The target was a Cu-Zn superoxide dismutase from Bacteroidota.

Target sequence: MAMAQHAEARFAGTTADTTVDGSAIFDVTNGKVTMKLDITVPKRAGKTVAVHFHQHGDCGNKGEMAHGHWNPTNKDHGKWGSSSFHSGDIGNIALDKDGKGTFSVETDLWTLGGDTTTNILGKSIIVHSGVDDYKTQPTGNSGSRIGCAVINKQ

Starting nanobody binder, numbered sequentially along its chain: QVQLQESGGGSVQAGGSLRLSCVASGSFLRVFEMDWYRQAPGKQRELVAGILDDGRTFYGDFVKGRFTISRDNAKNTVYLQMDSLKPEDTAVYYCAALIVGRDGIQRWYWGHGTQVTVSS

Predicted starting complex, target first:
Amino acid sequence: MAMAQHAEARFAGTTADTTVDGSAIFDVTNGKVTMKLDITVPKRAGKTVAVHFHQHGDCGNKGEMAHGHWNPTNKDHGKWGSSSFHSGDIGNIALDKDGKGTFSVETDLWTLGGDTTTNILGKSIIVHSGVDDYKTQPTGNSGSRIGCAVINKQ
Amino acid sequence: QVQLQESGGGSVQAGGSLRLSCVASGSFLRVFEMDWYRQAPGKQRELVAGILDDGRTFYGDFVKGRFTISRDNAKNTVYLQMDSLKPEDTAVYYCAALIVGRDGIQRWYWGHGTQVTVSS
């Protein structure tokens, strides 16, 4: 698969009663991938939600078709940047009074194409209803899947 | 520009205590999460503890109640009280924070680290 320079994931709520809107935009710069995540979750205004990458790019069945966390290195869930974490364990995102959260990270853990251990194309991103405790397997006890997006090359 | 500055590191004998501090300064809207990590020579960096702005805390398994994280939101300062120190706690300890910048974007920032040395 040819390497892409840009990718995007567009969020939708996992049920009719749940609003999760926004996108994640991915760009390659100097051999690293930068994600800029923009989400709006009105039901969680002023609170915290957890965000993780999941194995399958399928948001069906209220996000259950995304299956488990994307875990290419076969490690336990944990805090991003610690000794053990899934390569998509973004973790906790603060939402403002309007339910909006914007987050950015740059990493060499991801590629847009290529080797399956780093390639994030075709994976999904799940917004969870609760807080990631960075410890409980396999998801940090993050609550239900309330938003989902699939990472597609642009 | 956002900066994190650690202090309070040093040498202590096994069984002793140290208190680390880290101050976030510069231009930003909000400090959301503040964490302590450590990295010993030849080892990967590992989470020691984290604390959200609402007071919820997280600890690495190796802490086993020996360390306590706390914060002063008015001073944008995080603390790590380390008790019952062991030689295996010897490492550089780093402060990290998830900070909402003036542009509204949350990013992780890292301090320079402070050395903790525990002799047997």
């Amino acid at each position: 698969m040819a390497m892409a320079q840009h990718a995007e994931a567009r969020f939708a709520g996992t049920t009719a009663d749940t609003t999760v809107d926004g996108s994640a935009i991915f760009d390659v710069t100097n051999g690293k991938v930068t994600m800029k995540l923009d989400i709006t979750v009105p039901k969680r205004a002023g609170k915290t939600v957890a965000v993780h990458f999941h194995q399958h790019g399928d948001c069906g069945n209220k996000g259950e078709m995304a299956h488990g966390h994307w875990n290419p290195t076969n490690k336990d869930h944990g805090k991003w940047g610690s000794s053990s974490f899934h390569s998509g364990d973004i973790g906790n995102i603060a939402l403002d009074k309007d339910g909006k959260g914007t987050f950015s990270v740059e990493t060499d853990l991801w590629t847009l194409g290529g080797d399956t251990t780093t390639n994030i194309l075709g994976k999904s991103i799940i917004v969870h209803s609760g807080v990631d405790d960075y410890k409980t397997q396999p998801t940090g006890n993050s609550g239900s899947r309330i938003g989902c997006a699939v990472i597609n090359k642009q | 520009q956002v900066q994190l500055q650690e202090s309070g590191g040093g040498s202590v004998q096994a069984g002793g205590s140290l208190r680390l501090s880290c101050v976030a300064s510069g231009s930003f809207l909000r400090v959301f999460e503040m964490d302590w990590y450590r990295q010993a020579p030849g080892k990967q960096r590992e989470l020691v503890a984290g604390i959200l702005d609402d007071g919820r805390t997280f600890y690495g398994d190796f802490v086993k109640g020996r360390f306590t994280i706390s914060r002063d939101n008015a001073k944008n300062t995080v603390y790590l009280q380390m008790d019952s120190l062991k030689p295996e706690d010897t490492a550089v300890y780093y402060c990290a924070a998830l900070i909402v910048g003036r542009d509204g974007i949350q990013r992780w920032y890292w301090g320079h680290g402070t050395q903790v040395t525990v002799s047997s």

All structures and binding effects described here came from computation, not from measurement.

Trial 1 made the swaps R30S+E33R+D35F in the binder's CDR1 loop. Arg30 had only grazed the target, while Glu33 hydrogen-bonded to target Tyr134 and Asp35 formed a salt bridge with target Lys79. The combination badly hurt predicted binding, and no reliable pose emerged. Removing two acids and placing an arginine near that lysine probably spoiled the charge match, although no swap was isolated.

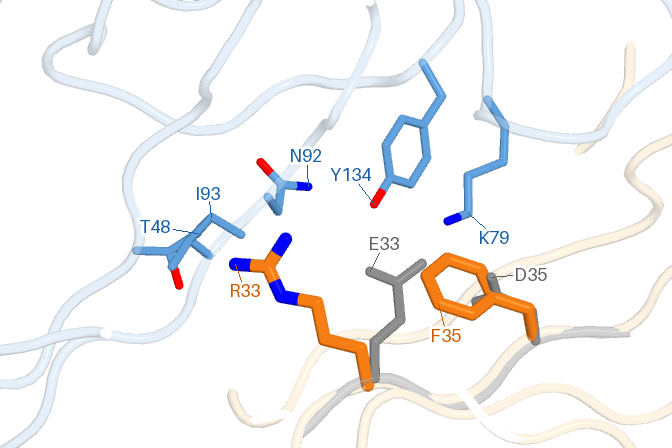
E33R+D35F laid onto the earlier design's pose, with old side chains gray, new ones orange, and target residues, including Lys79 and Tyr134, blue. The close-ups each come from a single predicted structure, whose polar contacts are dashed; some don't hold up in repeat predictions, and the text doesn't count them.

Trial 2 combined R56I+L98Y+I105T. In CDR2, Arg56 had rested on target Val131; in CDR3, Leu98 touched target Phe103 and Ile105 covered target Lys36 and the strand from Thr102 to Ser104. The predicted effect was strongly unfavorable. The binder could not be placed with confidence, perhaps because a bulkier residue and a more polar one together disturbed the packing around Phe103.

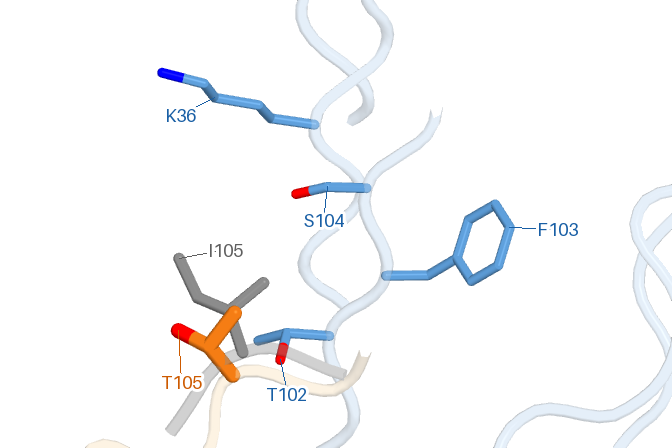
I105T beside target Lys36, Thr102, Phe103 and Ser104.

Trial 3, D35E, lengthened the acid paired with target Lys79 by one carbon. The modelled complex held together far less tightly than the working design, still the starting sequence. Glu35 kept the salt bridge and also packed against the lysine, so the contacts did not explain the loss. The same charge was evidently not enough.

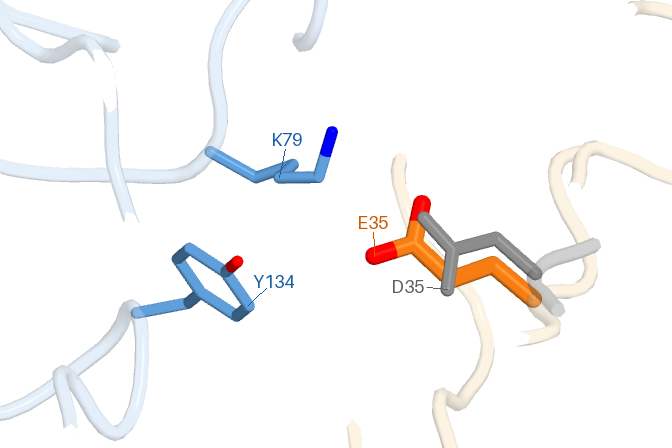
D35E with target Lys79 and Tyr134.

Trial 4, L52Q+G104S, changed two peripheral residues: Leu52 in CDR2 had brushed target Val131, and Gly104 in CDR3 had brushed target Thr102. Predicted affinity rose, and this became the working design. Gln52 lightly touched target Asn92, Val131 and Tyr134, the binder's Ser104 stayed marginal, and its Glu33 gained a salt bridge to target Lys79. That indirect gain may have helped, but neither swap could be credited alone.

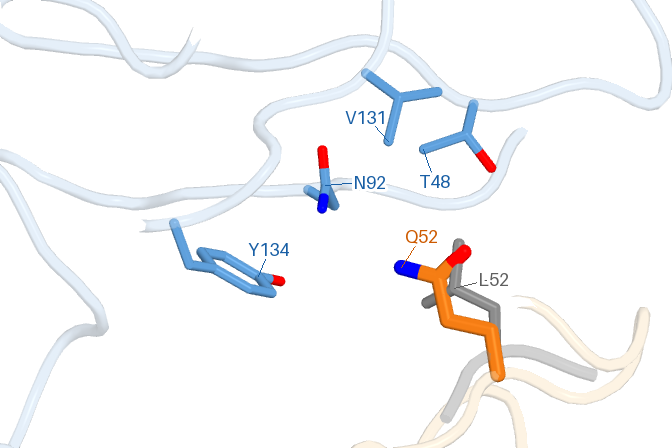
L52Q among target Thr48, Asn92, Val131 and Tyr134.

Trial 5 made Q106V in CDR3. Gln106 had hydrogen-bonded to the target backbone through its side chain, packed against target Phe103, and paired its own backbone with target Thr102 and Ser104. The variant was expected to attach far less firmly, and it had no dependable pose. Valine is short and has no amide, so it presumably could not replace those side-chain bonds.

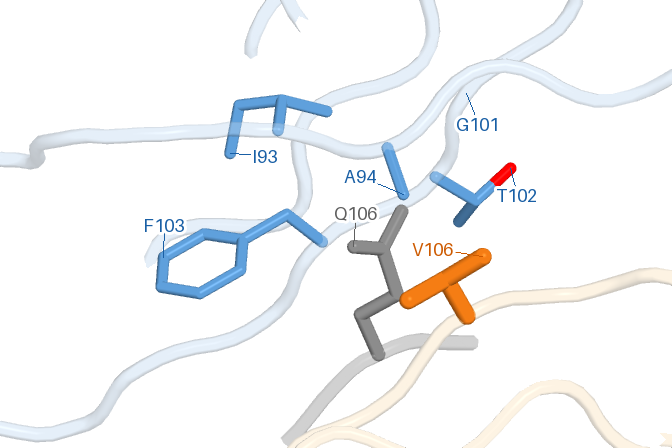
Q106V near target Ile93, Ala94, Thr102 and Phe103.

Trial 6 altered the binder by D35Y, replacing the aspartate that bridged to target Lys79. The computed grip tightened, and the swap joined the working design. Tyr35 both hydrogen-bonded to the lysine and packed against it. Binder Glu33 gained a hydrogen bond to target Asn92, though framework Tyr37 and Arg45 lost contacts. Tyrosine plausibly suited both parts of the lysine, offering a ring for its hydrocarbon stem and a hydroxyl for its tip.

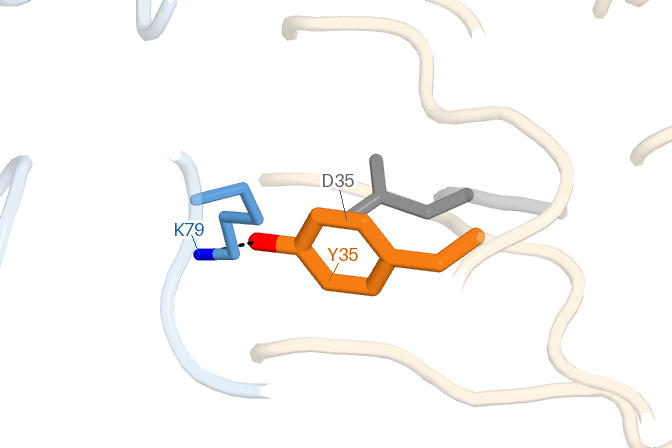
D35Y beside target Lys79.

Trial 7 evaluated R30K+Y35K+Y59G. Arg30 had skimmed target Ala94 and Leu95, Tyr35 held target Lys79, and Tyr59 in CDR2 had no steady contact. The set severely hurt predicted binding and left no trustworthy pose. Repulsion between the new Lys35 and the target's lysine was a likely cause, and glycine may also have loosened CDR2.

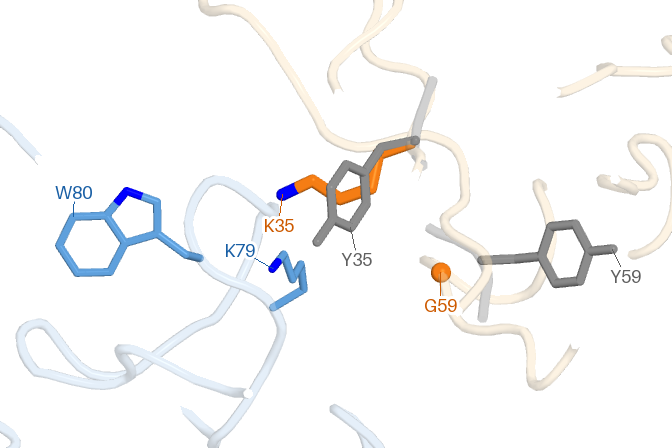
Y35K+Y59G laid onto the earlier design's pose, with target Lys79 and Trp80.

Trial 8 made Y35D+T57A+I105T. Tyr35 had engaged target Lys79, Thr57 in CDR2 had no regular partner, and Ile105 lay along target Thr102 to Ser104. The modelled result was very unfavorable. Asp35 recovered its salt bridge and Thr105 still touched the strand, but binder Phe32 lost its packing against target Thr48, Asn92 and Ile93. Undoing the tyrosine probably contributed, and threonine offered the strand less nonpolar surface.

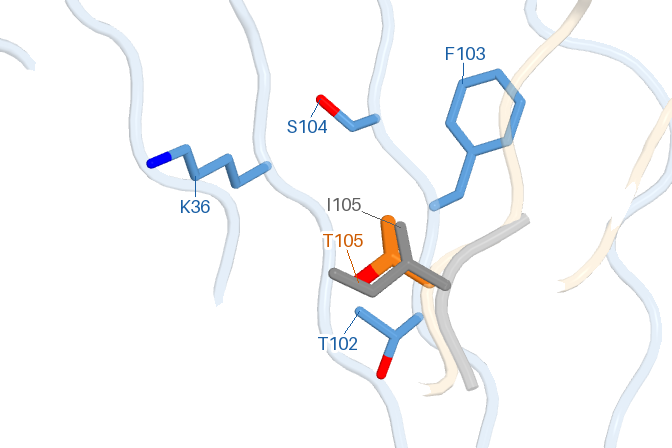
I105T with target Lys36 and Thr102 to Ser104.

Trial 9, F32L, replaced the CDR1 ring that spanned target Thr48, Asn92, Ile93 and Ala94. The complex was predicted to be much less tight than the working design. Leu32 reached only Ala94, while binder Glu33 and Tyr35 lost their salt bridge and hydrogen bond to target Lys79. The swap seemed both to shrink the local contact and to unsettle its neighbors.

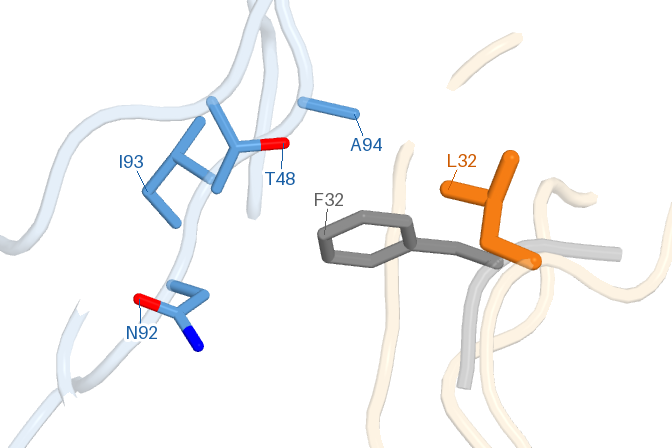
F32L facing target Thr48, Asn92, Ile93 and Ala94.

Trial 10, F32V+S104G, replaced the same ring and removed the binder serine that grazed target Thr102. Computed affinity fell. Val32 also touched only target Ala94, and the same two bonds to target Lys79 disappeared, although framework contacts with target Ser82, Ser83 and Lys135 returned. Those gains apparently did not cover the losses, and each swap's share was unclear.

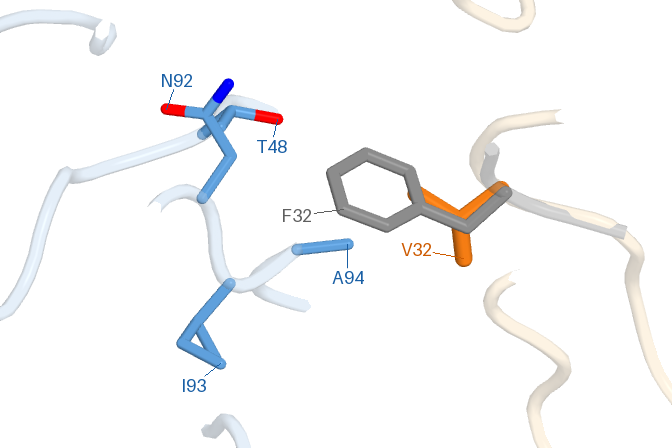
F32V with target Thr48, Asn92, Ile93 and Ala94.

Trial 11 made F58L in CDR2, where Phe58 had lain against target Lys79 and Tyr134. Carrying leucine, the binder was predicted to attach much less firmly. Leu58 merely brushed target Asp133, and binder Glu33 lost its salt bridge to Lys79, even as CDR3 gained contacts. A broad, flat ring probably reached the target's tyrosine in a way that branched leucine could not.

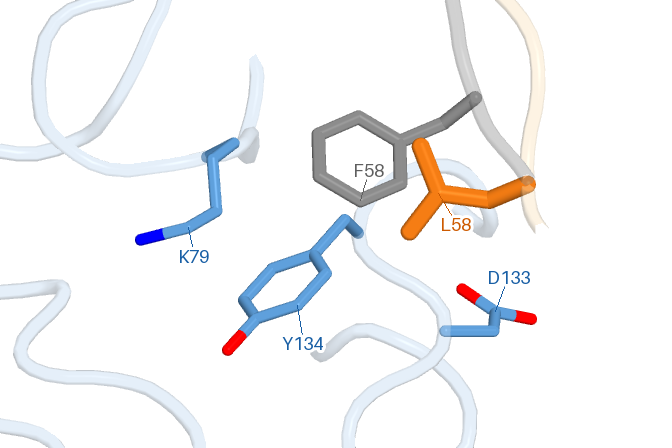
F58L near target Lys79, Asp133 and Tyr134.

Trial 12, F58Q+I105V, changed that ring again and trimmed the isoleucine lying on target Thr102 to Ser104. The modelled grip loosened. Gln58 kept contact with target Tyr134 but not Lys79, Val105 kept its strand contacts, and binder Arg56 left target Val131. Loss of the ring was a plausible cause, though the smaller valine could have contributed.

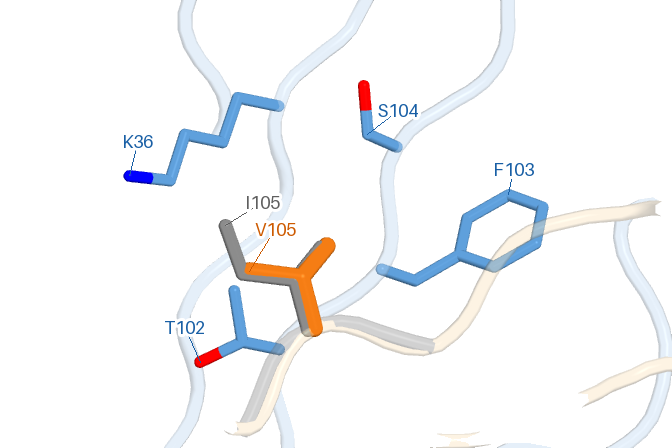
I105V alongside target Lys36, Thr102, Phe103 and Ser104.

Trial 13 tested Q106L, at the glutamine whose side chain then bonded to the backbone of target Asn92 and Ala94. The swap greatly harmed predicted binding, and no convincing pose was found. Leucine is close to glutamine in size, so together with the valine result this suggested that the position needed hydrogen bonding as well as bulk.

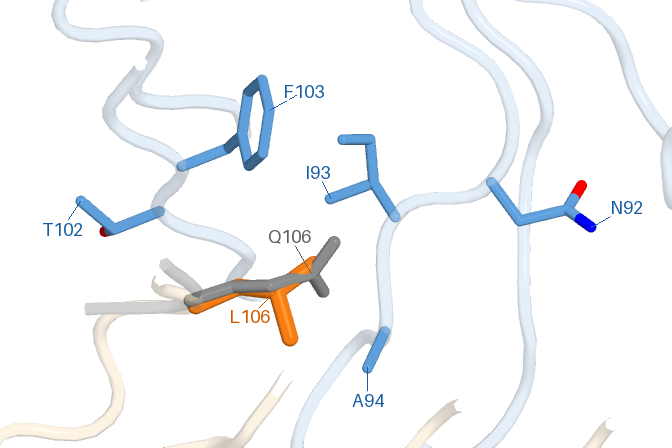
Q106L laid onto the earlier design's pose, near target Asn92, Ala94, Thr102 and Phe103.

Trial 14 combined F32V+Q52L+D53A. Phe32 had covered target Thr48 and Asn92 to Ala94, Gln52 by then bonded to the backbone of target Asp132 and leaned on Tyr134, and Asp53 in CDR2 grazed target Thr48. The predicted effect was favorable, and all three entered the working design. Val32 touched Ala94, Leu52 packed against Tyr134, and Ala53 remained marginal. Two polar bonds to target Lys79 were lost, while binder Tyr37, Arg45 and Phe58 gained contacts with target Ser82, Ser83 and Lys135, respectively. Trial 10 had shown a similar exchange with the opposite outcome, so the contacts alone did not explain the gain; valine's effect may have depended on the accompanying residues.

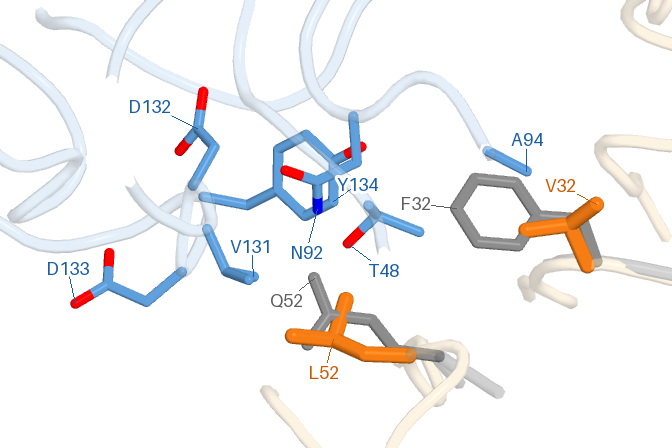
Q52L+F32V with target residues including Thr48, Ala94, Asp132 and Tyr134.

Trial 15 made R30K+V32I+A53F. Arg30 had skimmed target Ala94 and Leu95, Val32 sat on Ala94, and Ala53 just reached target Thr48. The computed complex was far weaker than the working design. Lys30 made no steady contact, Ile32 still touched only Ala94, and Phe53 merely grazed target Gly46 and Thr48. Binder Tyr37 lost its hydrogen bond to the backbone of target Trp80. The added bulk may have shifted the binder without providing useful packing.

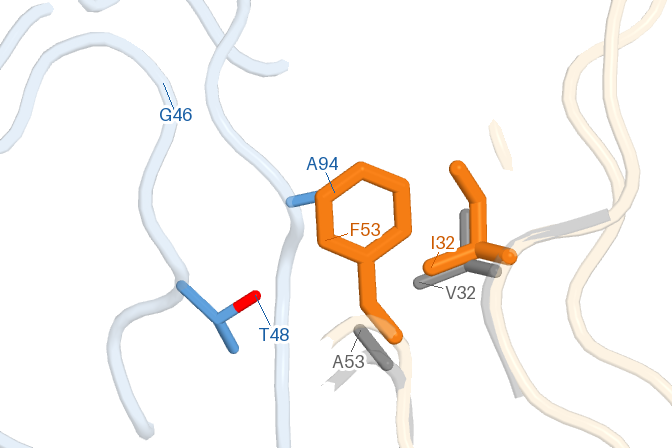
V32I+A53F near target Gly46, Thr48 and Ala94.

Trial 16, S104D, put an acid in place of the binder serine that lightly touched target Thr102. Predicted affinity dropped sharply. Asp104 made the same faint contact, but binder Arg56, Phe58 and Gln106 lost packing against target Val131, Lys135 and Ile93, respectively. Nothing local explained this, though the charge may have altered how CDR3 sat.

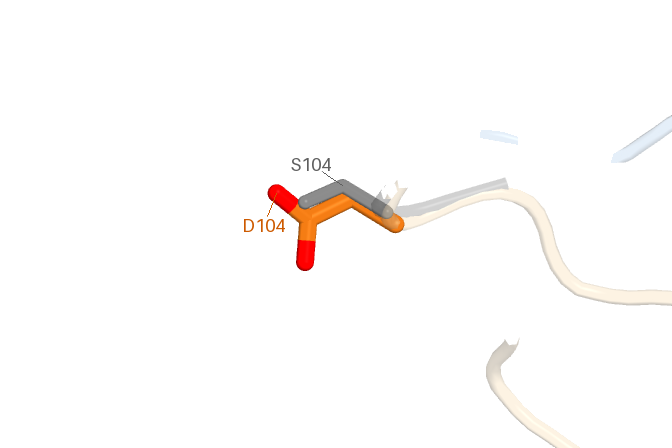
S104D, with no target residue close enough to be drawn.

The best design overall was the one from trial 14, predicted to bind far better than the start and with a confidently modelled interface. It carried F32V+D35Y+D53A+G104S, position 52 having returned to leucine.

Final sequence: QVQLQESGGGSVQAGGSLRLSCVASGSFLRVVEMYWYRQAPGKQRELVAGILADGRTFYGDFVKGRFTISRDNAKNTVYLQMDSLKPEDTAVYYCAALIVGRDSIQRWYWGHGTQVTVSS

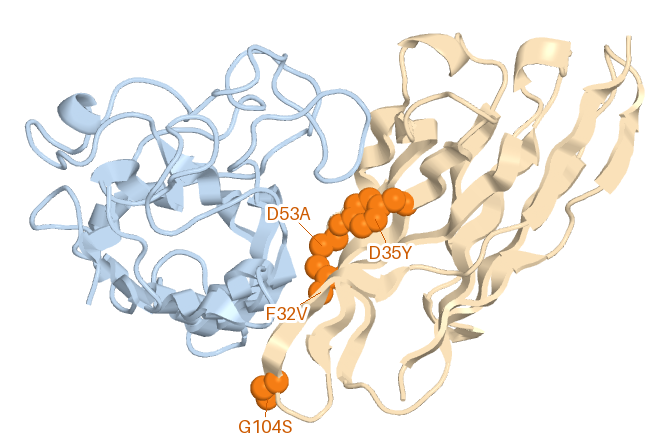
The whole final complex, with the target pale blue, the binder pale orange and the side chains that differ from the start as orange spheres.

The predictions favored a binder that held both the target's strands and its neighboring loops. On the strands, binder Gln106 supplied an amide for bonding to the target backbone, while hydrophobic Leu98, Ile105 and Trp108 surrounded target Phe103. At target Lys79, tyrosine was the best residue tried at binder position 35, with framework Tyr37, Arg45 and Leu47 holding the same loop. Around target Tyr134 and Lys135, the favored binder offered an aromatic Phe58, a nonpolar Leu52, a hydrogen-bonding Glu33 and an acidic Asp61. Small residues at binder positions 32 and 53 were favored as a set with Leu52; otherwise phenylalanine fared better at 32.

The predictions argued against aliphatic replacements for the binder's Gln106, glutamate at 35, leucine at 32 or 58, and aspartate at 104. Less certainly, because those swaps came in groups, they also disfavored positive charge at 33 or 35, smaller residues at 105, and added bulk at 53.